# A nanobody against a diphthamide synthase domain-containing protein

The starting design was a nanobody that sat against its target, a diphthamide synthase domain-containing protein, mainly through its CDR2 and CDR3 loops. All structures and effects on binding described here were computed predictions, not laboratory measurements.

Target sequence: MKVAVLASGGKDSTYASWWALMQGWSLEVMITVKITGDDSMMFQLQNTEIAEFQAKSIGVEWLKVNSSGIENDEIDELEDAIREFGGALDAIVVGALRSDYQKTRIERMCERLNLISFCPLWHHSPTEHMNSLIEHGFDVRIVSVSSEGLDQRWLGEKITKESLEELTILSNKFRFNLDGEGGEFETITLDAPHFKKTIICEGEKTWNGVRGVWDITKIQLSP

Starting nanobody: QVQLVESGGGLVQAGGSLRLSCAASGRTDIIAAMGWFRQAPGKEREIVGAIEWDGGSTYYADSVRGRVTISRDYAQNTVYLQMNSLKPEDTAVYYCAAAQVQRTRRGGVSYTYKYWGQGTQVTVSS

A model of the two together, with the target as the first chain:
């Protein structure tokens, strides 16, 4: 099976790329949609350029798709980029957790492209997923927070057994999604089992009292 | 260039346990991952789980999660599949496979399960 992965740079899309390799499939390209506007219903806004370095570390081609983030245009722009890739694909793999909006639009796009869609994390338990990332050696860092209970100290925080325990307590108290599905936080992945090199990054943290962002300004692969 | 030999299959009652072994020989330096697969009569072969050879990270299919454990003896080039709480639907021929990293024609990456054992029968009676 020849697949493309929609790569946001976050934990879920990185897991999806690893999952695809574990099936014995060929990962032909990692595709990142970069939103040039200030909002999107489909795609992550923060630090998506890390996905280029993830692709380099895995040893796979990276395809960047620029989008304004306007509803429906985002999917058409992605679809056009996949057509131009040359049709060597059998399937698209995505890291969607529970968003019917994302899943339905990707499925419909795949139908138009004559591709299969796979969503390996669909409705998986948040606790099991977050623990699995830790157990399998994913280096996951929080890069944005926008929920009551999450403050600026979480920016850049690595998801470990200890920090996940604290995050779980906060998630229960403030009723946000432990896996960030609702956008309560966003992540990047700096290392995973299929990475040949780790990613080293630096950035600036900003906080406005209710939202925080770790804006990555320098990215490199380990020596 | 890699030879795989499975052992440990047999007949077991539902709720029982079984441990499968897979010994690798030959060019084991090219192994990126070891996988366990199974094929029930009239069904397609499916992955049960896998282990990354160097890092030891394990993957389990949803159908067996919580009931199986994959481990390795890196020095002996051997992987194990410990199966617990066996069910009649676990009845299948179980295969060990070894993957190597390959580049695809378009510059992609594959964990190609290129080397396969002969398989070992597991039968779970109710």

Residues are numbered sequentially along each chain, not by an antibody scheme. In CDR2, Tyr59 lay against the target helix bearing Trp18, Trp19 and Met22. CDR3 placed Tyr111 on the same helix and ran along the target loop that followed it. Each round changed the parent, the best design up to that point.

## CDR3 along the target's loops and helix

Round 1 combined Arg106→Tyr and Val109→Leu. Arg106 had rested on target Phe85 and hydrogen-bonded to its backbone, while Val109 had shared a backbone hydrogen bond with target Leu27. Predicted binding was weaker, and the starting design remained the parent. The variant could not be placed reliably, so its contacts offered no explanation.

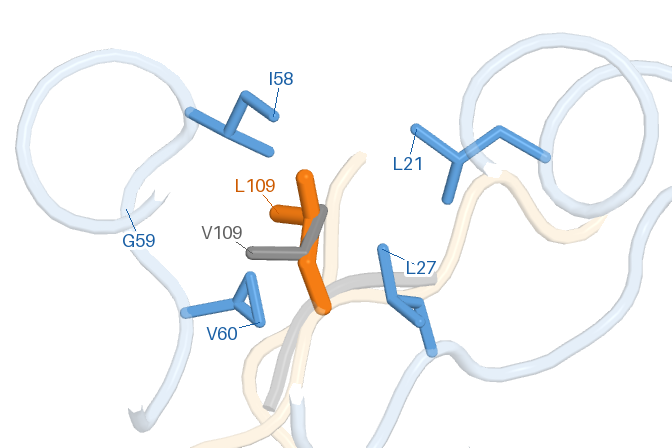
Val109→Leu near target Leu21, Leu27 and Val60, with the old side chain in gray, the new one in orange and target residues in blue. Dashes in these pictures mark polar contacts in a single prediction; a bond that most other predictions lack is treated as absent in the text.

Round 2 made the change Tyr111→Ile, where the tyrosine had lain against target Leu21 and Met22. The modelled interaction became far weaker, and the change was dropped. No dependable pose emerged, but a shorter, branched side chain probably could not cover this hydrophobic patch as the ring had.

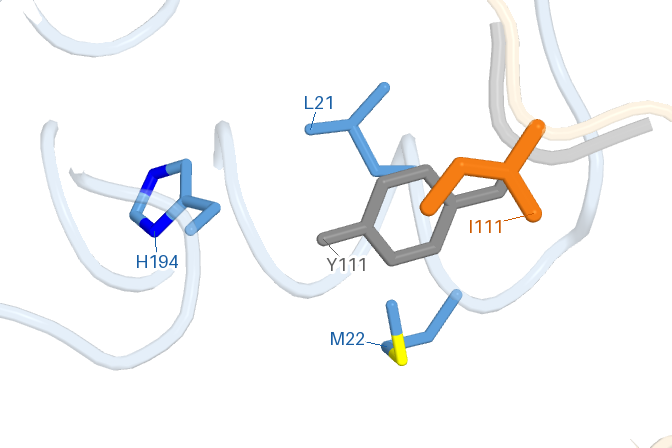
Tyr111→Ile beside target Leu21, Met22 and His194.

## CDR2 and the tryptophan patch

Round 3 paired Ala50→Pro with Ser57→Val. Ala50 had only grazed target Met22, whereas Ser57 had touched target Pro193 and hydrogen-bonded to the backbone of target His136. Predicted binding fell sharply, so the parent stayed. The variant's position was uncertain. Valine lacks serine's hydroxyl and proline constrains the backbone, so either could have been responsible.

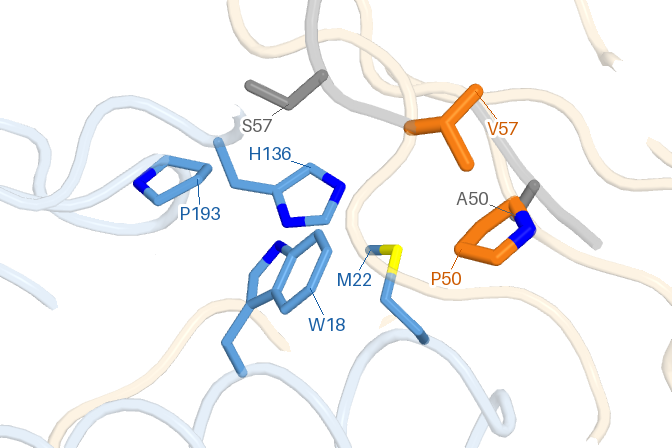
Ala50→Pro and Ser57→Val, laid onto the parent's pose, with target Trp18, Met22, His136 and Pro193.

In round 4, Tyr59→Lys replaced the ring that had nestled against target Trp18, Trp19 and Met22. The result was a much weaker modelled interaction, and tyrosine was retained. No clear binding pose was found. A flexible, charged side chain was probably a poor substitute for a flat ring among aromatic and sulfur-containing neighbours.

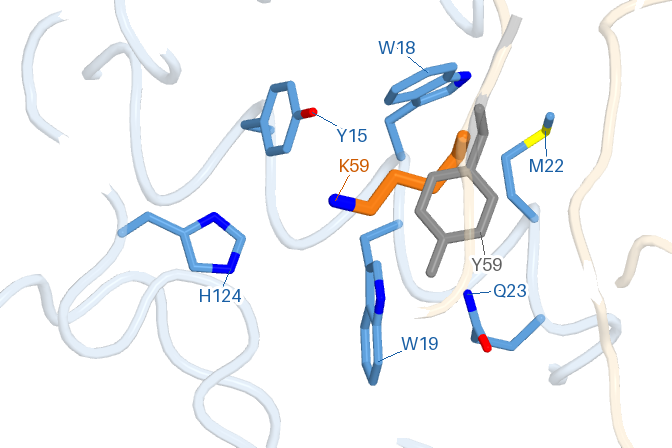
Tyr59→Lys among target Trp18, Trp19, Met22 and Gln23.

Round 5 altered the same ring with Tyr59→Thr and added Ser110→Ile, at a serine that had touched and hydrogen-bonded to target Ser26. Predicted binding was far weaker, and neither change was kept. The variant had no trustworthy placement. Threonine may have been too small for the patch, though the loss of the serine hydroxyl could also have mattered.

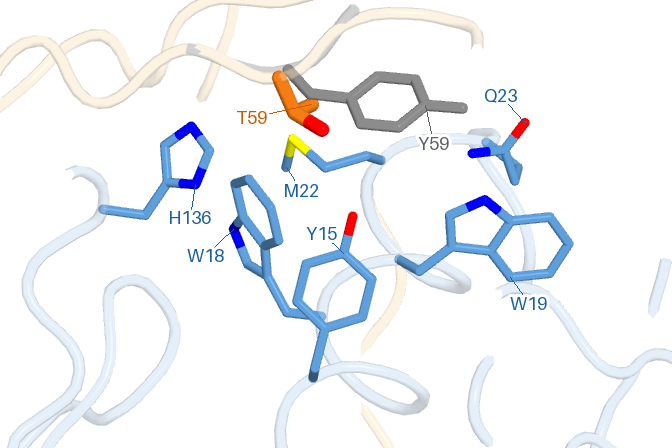
Tyr59→Thr, laid onto the parent's pose, near target Trp18, Trp19 and Met22.

## Both binder loops around target Met22

Round 6 joined Val109→Ser to Tyr113→Thr. Val109 had paired with the backbone of target Leu27, and Tyr113 had lain over target Gly24 while hydrogen-bonding to the backbone of target Met22. The modelled interaction weakened greatly, leaving the parent in place. The pose was unreliable. Threonine plausibly lacked tyrosine's reach, but the two effects could not be separated.

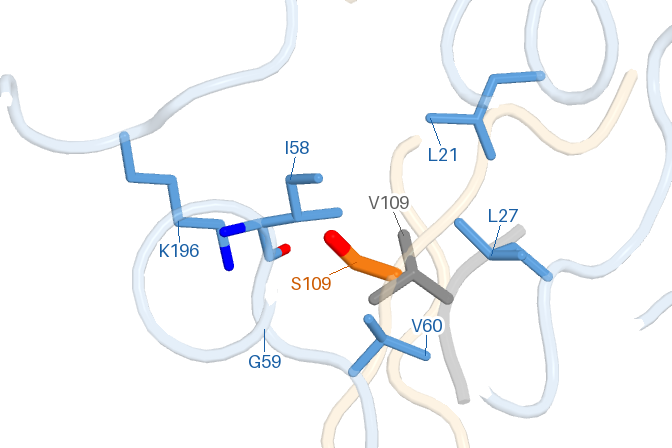
Val109→Ser, laid onto the parent's pose, near target Leu21, Leu27 and Val60.

Round 7 tried Tyr59→His, on the target's tryptophan patch, with Gly108→Glu, where glycine had brushed target Leu27, Glu28, Gly59 and Val60. Binding was predicted to be much weaker, and the pair was discarded. No settled pose resulted. A smaller, more polar ring or an acid placed near target Glu28 might each have done harm.

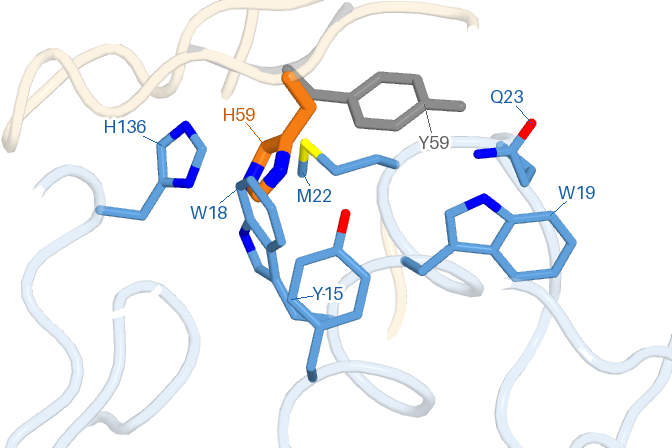
Tyr59→His, laid onto the parent's pose, beside target Trp18, Trp19 and Met22.

Round 8 combined Glu52→Asn and Arg103→Tyr. Glu52 had hydrogen-bonded to target Trp18 and touched target Pro193, while Arg103 had hydrogen-bonded to the backbone of target Gly59. The modelled interaction became far stronger, and this variant became the parent.

Asn52 kept the bond to target Trp18 and now lay against target Met22, and Tyr103 hydrogen-bonded to target Lys196. Elsewhere, binder Tyr59 gained contact with target Gln23, and binder Gly107 formed a backbone hydrogen bond with target Glu61. A neutral amide may have been easier to bury than a carboxylate, and tyrosine may have suited a nearby lysine better than positively charged arginine did. Neither change was tested alone, so the credit belonged to the pair.

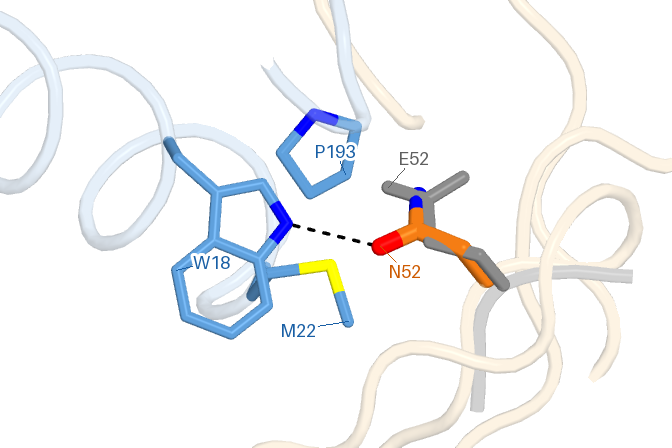
Glu52→Asn with target Trp18, Met22 and Pro193.

## The length of CDR3

Round 9 introduced Gln102→Glu at a position with no persistent target contact. Predicted binding was stronger, and the change joined Asn52 and Tyr103 in a new parent. Glu102 made no lasting contact either, so the contacts did not explain the gain. An effect on overall charge or loop shape was possible.

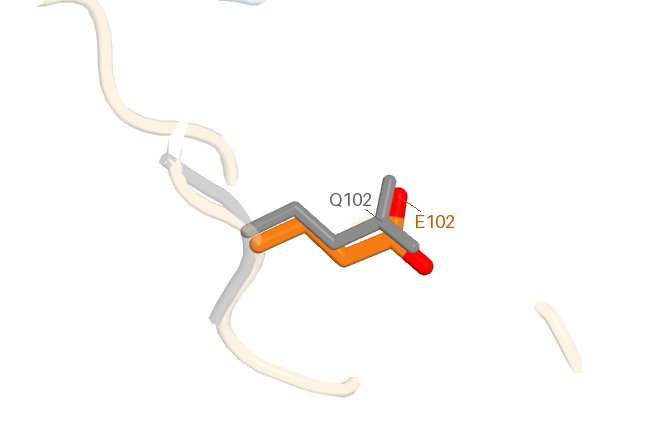
Gln102→Glu, with no target residue near enough to be drawn.

Round 10 made Ser110→Leu and Tyr111→Leu. The serine had rested on target Ser26, and the tyrosine on target Leu21 and Met22. A far weaker modelled interaction followed, and the parent was kept. The variant could not be positioned with confidence. Loss of the ring was a plausible cause, as in round 2, although added bulk at binder position 110 could have contributed.

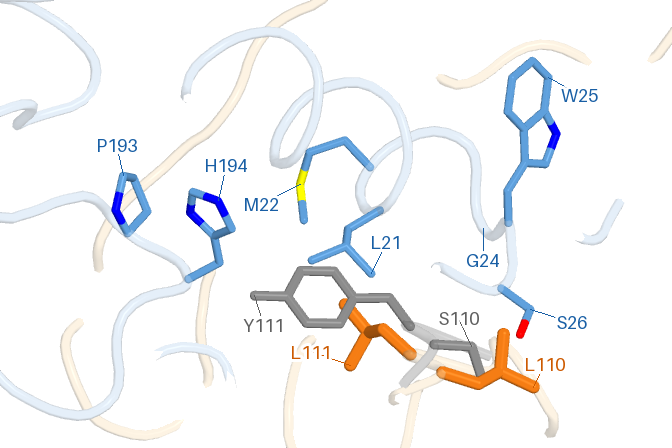
Ser110→Leu and Tyr111→Leu near target Leu21, Met22 and Ser26.

Round 11 paired Thr104→Ile with Gly107→Glu. In the parent, Thr104 had only skimmed target Ser26 and Glu28, and Gly107 had bonded backbone to backbone with target Glu61. Predicted binding dropped steeply, and both changes were set aside. With no reliable pose, the cause remained unclear. Glutamate might have restricted the loop's backbone or been repelled by the target's nearby acids.

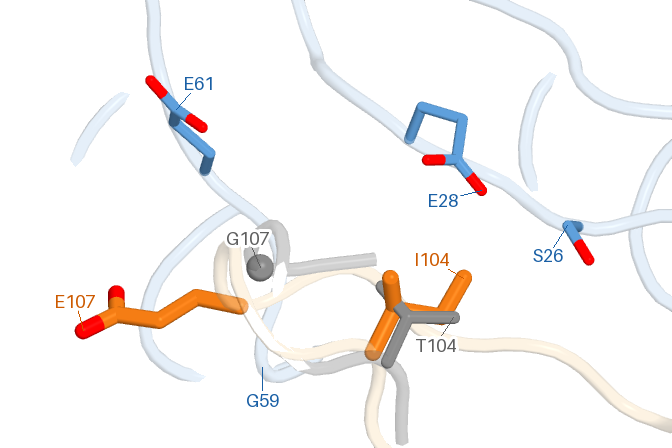
Thr104→Ile and Gly107→Glu with target Ser26, Glu28, Gly59 and Glu61.

Round 12 tested Arg106→Tyr alone, replacing the arginine that had hydrogen-bonded to the backbone of target Phe85. The modelled interaction got weaker, so arginine stayed. Tyr106 lay against target Gly86 and Gly87 instead, which apparently did not make up for the lost bond. This agreed with round 1, which had included the same change.

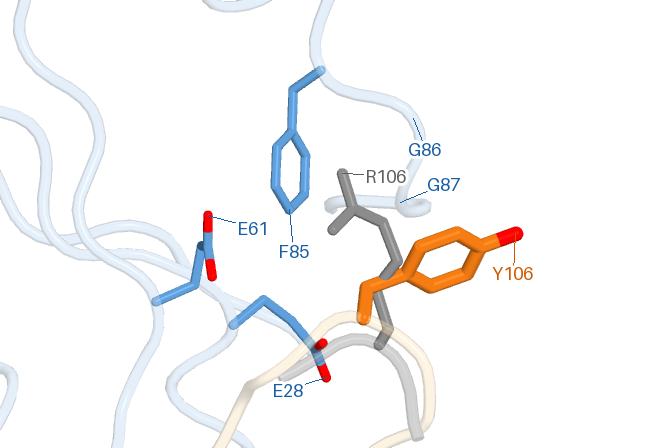
Arg106→Tyr beside target Phe85, Gly86 and Gly87.

Round 13 isolated Gly108→Glu, at the glycine that had lightly touched target Leu27, Glu28, Gly59 and Val60. Predicted binding was much weaker, and glycine was retained. Glu108 pressed against target Glu28, bringing two negative charges together. Binder Arg106 lost its hydrogen bond to target Phe85, binder Tyr113 lost contact with target Gln23, and binder Tyr103 touched target Lys196 without its former hydrogen bond. Repulsion and these losses probably outweighed a new salt bridge from binder Arg65 to target Glu128 and a new contact from binder Val109 to target Gly59.

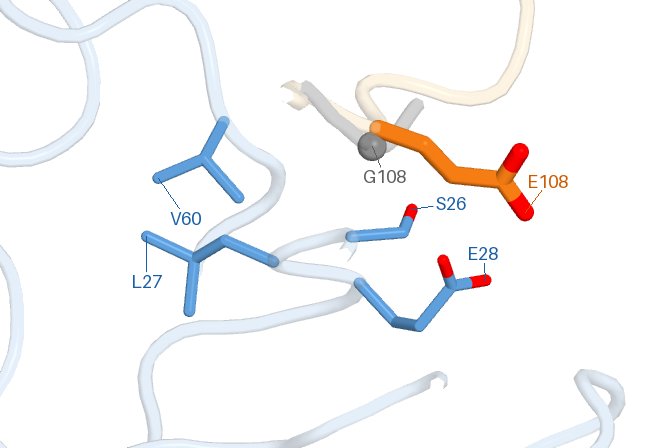
Gly108→Glu near target Ser26, Leu27, Glu28 and Val60.

In round 14, Tyr111→Val replaced the ring that had spanned target Leu21 and Met22. The modelled interaction was far weaker, and the parent stood. Val111 reached only target Leu21. Binder Asn52 also lost its contacts with target Trp18 and Met22, and framework Ile47 parted from target Gln23. The tyrosine therefore seemed both to cover the patch and to help seat the rest of the nanobody.

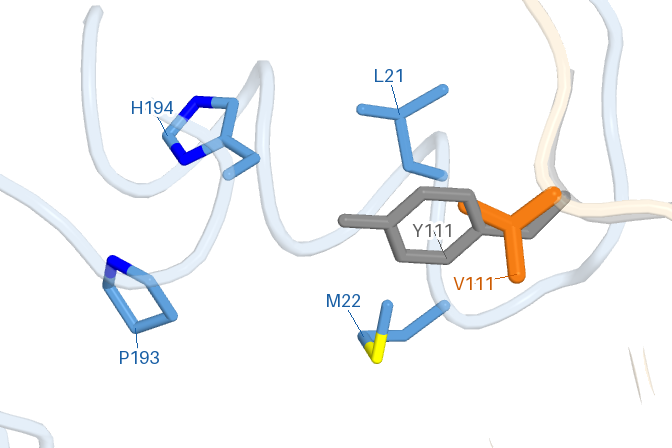
Tyr111→Val with target Leu21, Met22, Pro193 and His194.

Round 15 combined Gly108→Glu, at the glycine bordering target Glu28, with Ser110→Arg, at the serine resting on target Ser26. Predicted binding weakened greatly, and neither change was carried forward. No dependable pose was obtained. The repulsion suggested by round 13 may have persisted despite the added positive charge.

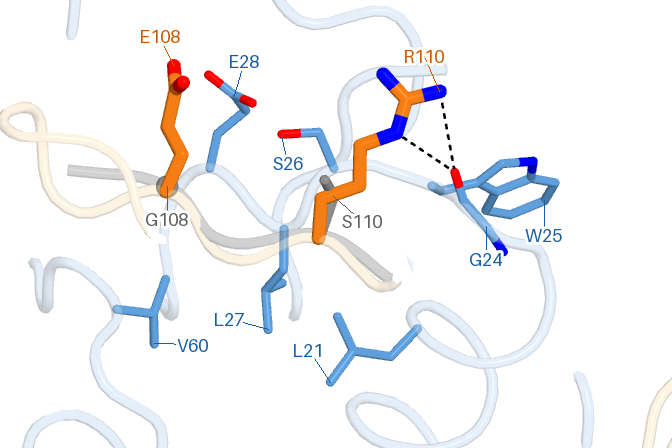
Gly108→Glu and Ser110→Arg near target Ser26, Leu27 and Glu28.

## The whole interface

The best design came from round 9 and carried Glu52→Asn, Gln102→Glu and Arg103→Tyr. Its predicted binding was far stronger than that of the starting design, and its interface was modelled with confidence.

Final nanobody: QVQLVESGGGLVQAGGSLRLSCAASGRTDIIAAMGWFRQAPGKEREIVGAINWDGGSTYYADSVRGRVTISRDYAQNTVYLQMNSLKPEDTAVYYCAAAQVEYTRRGGVSYTYKYWGQGTQVTVSS

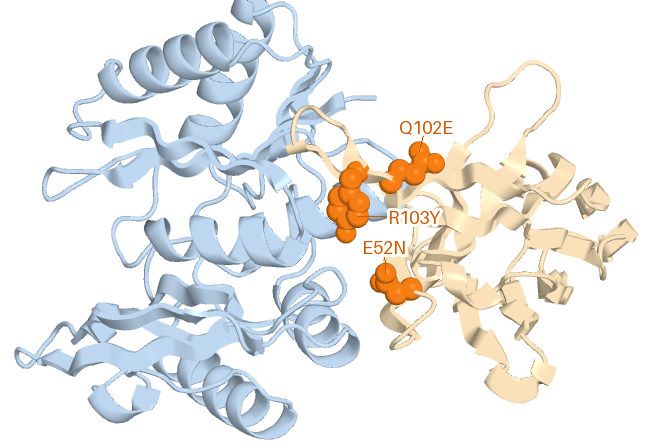
The final complex, with the target in pale blue, the binder in pale orange and the side chains that differ from the start as orange spheres.

The predictions favored tyrosines at binder positions 59 and 111, covering the target's hydrophobic helix from Trp18 to Met22. Lysine at 59 and isoleucine or valine at 111 each sharply weakened the modelled interaction. Around this core, they favored neutral Asn52 together with Tyr103, hydrogen-bonded to target Trp18 and Lys196 respectively. They also preferred arginine to tyrosine at 106, facing the backbone of target Phe85, and glutamate to glutamine at 102, for no evident structural reason.

Binder Ser57, Gly107, Val109, Ser110 and Tyr113 supplied further contacts, but they were changed only in pairs, so their individual needs remained uncertain. Binder Thr58 and Asp62, bonded to target His136 and His124, went untested. Above all, the predictions favored keeping both central aromatic rings and avoiding a negative charge at binder position 108, where glycine fitted beside target Glu28.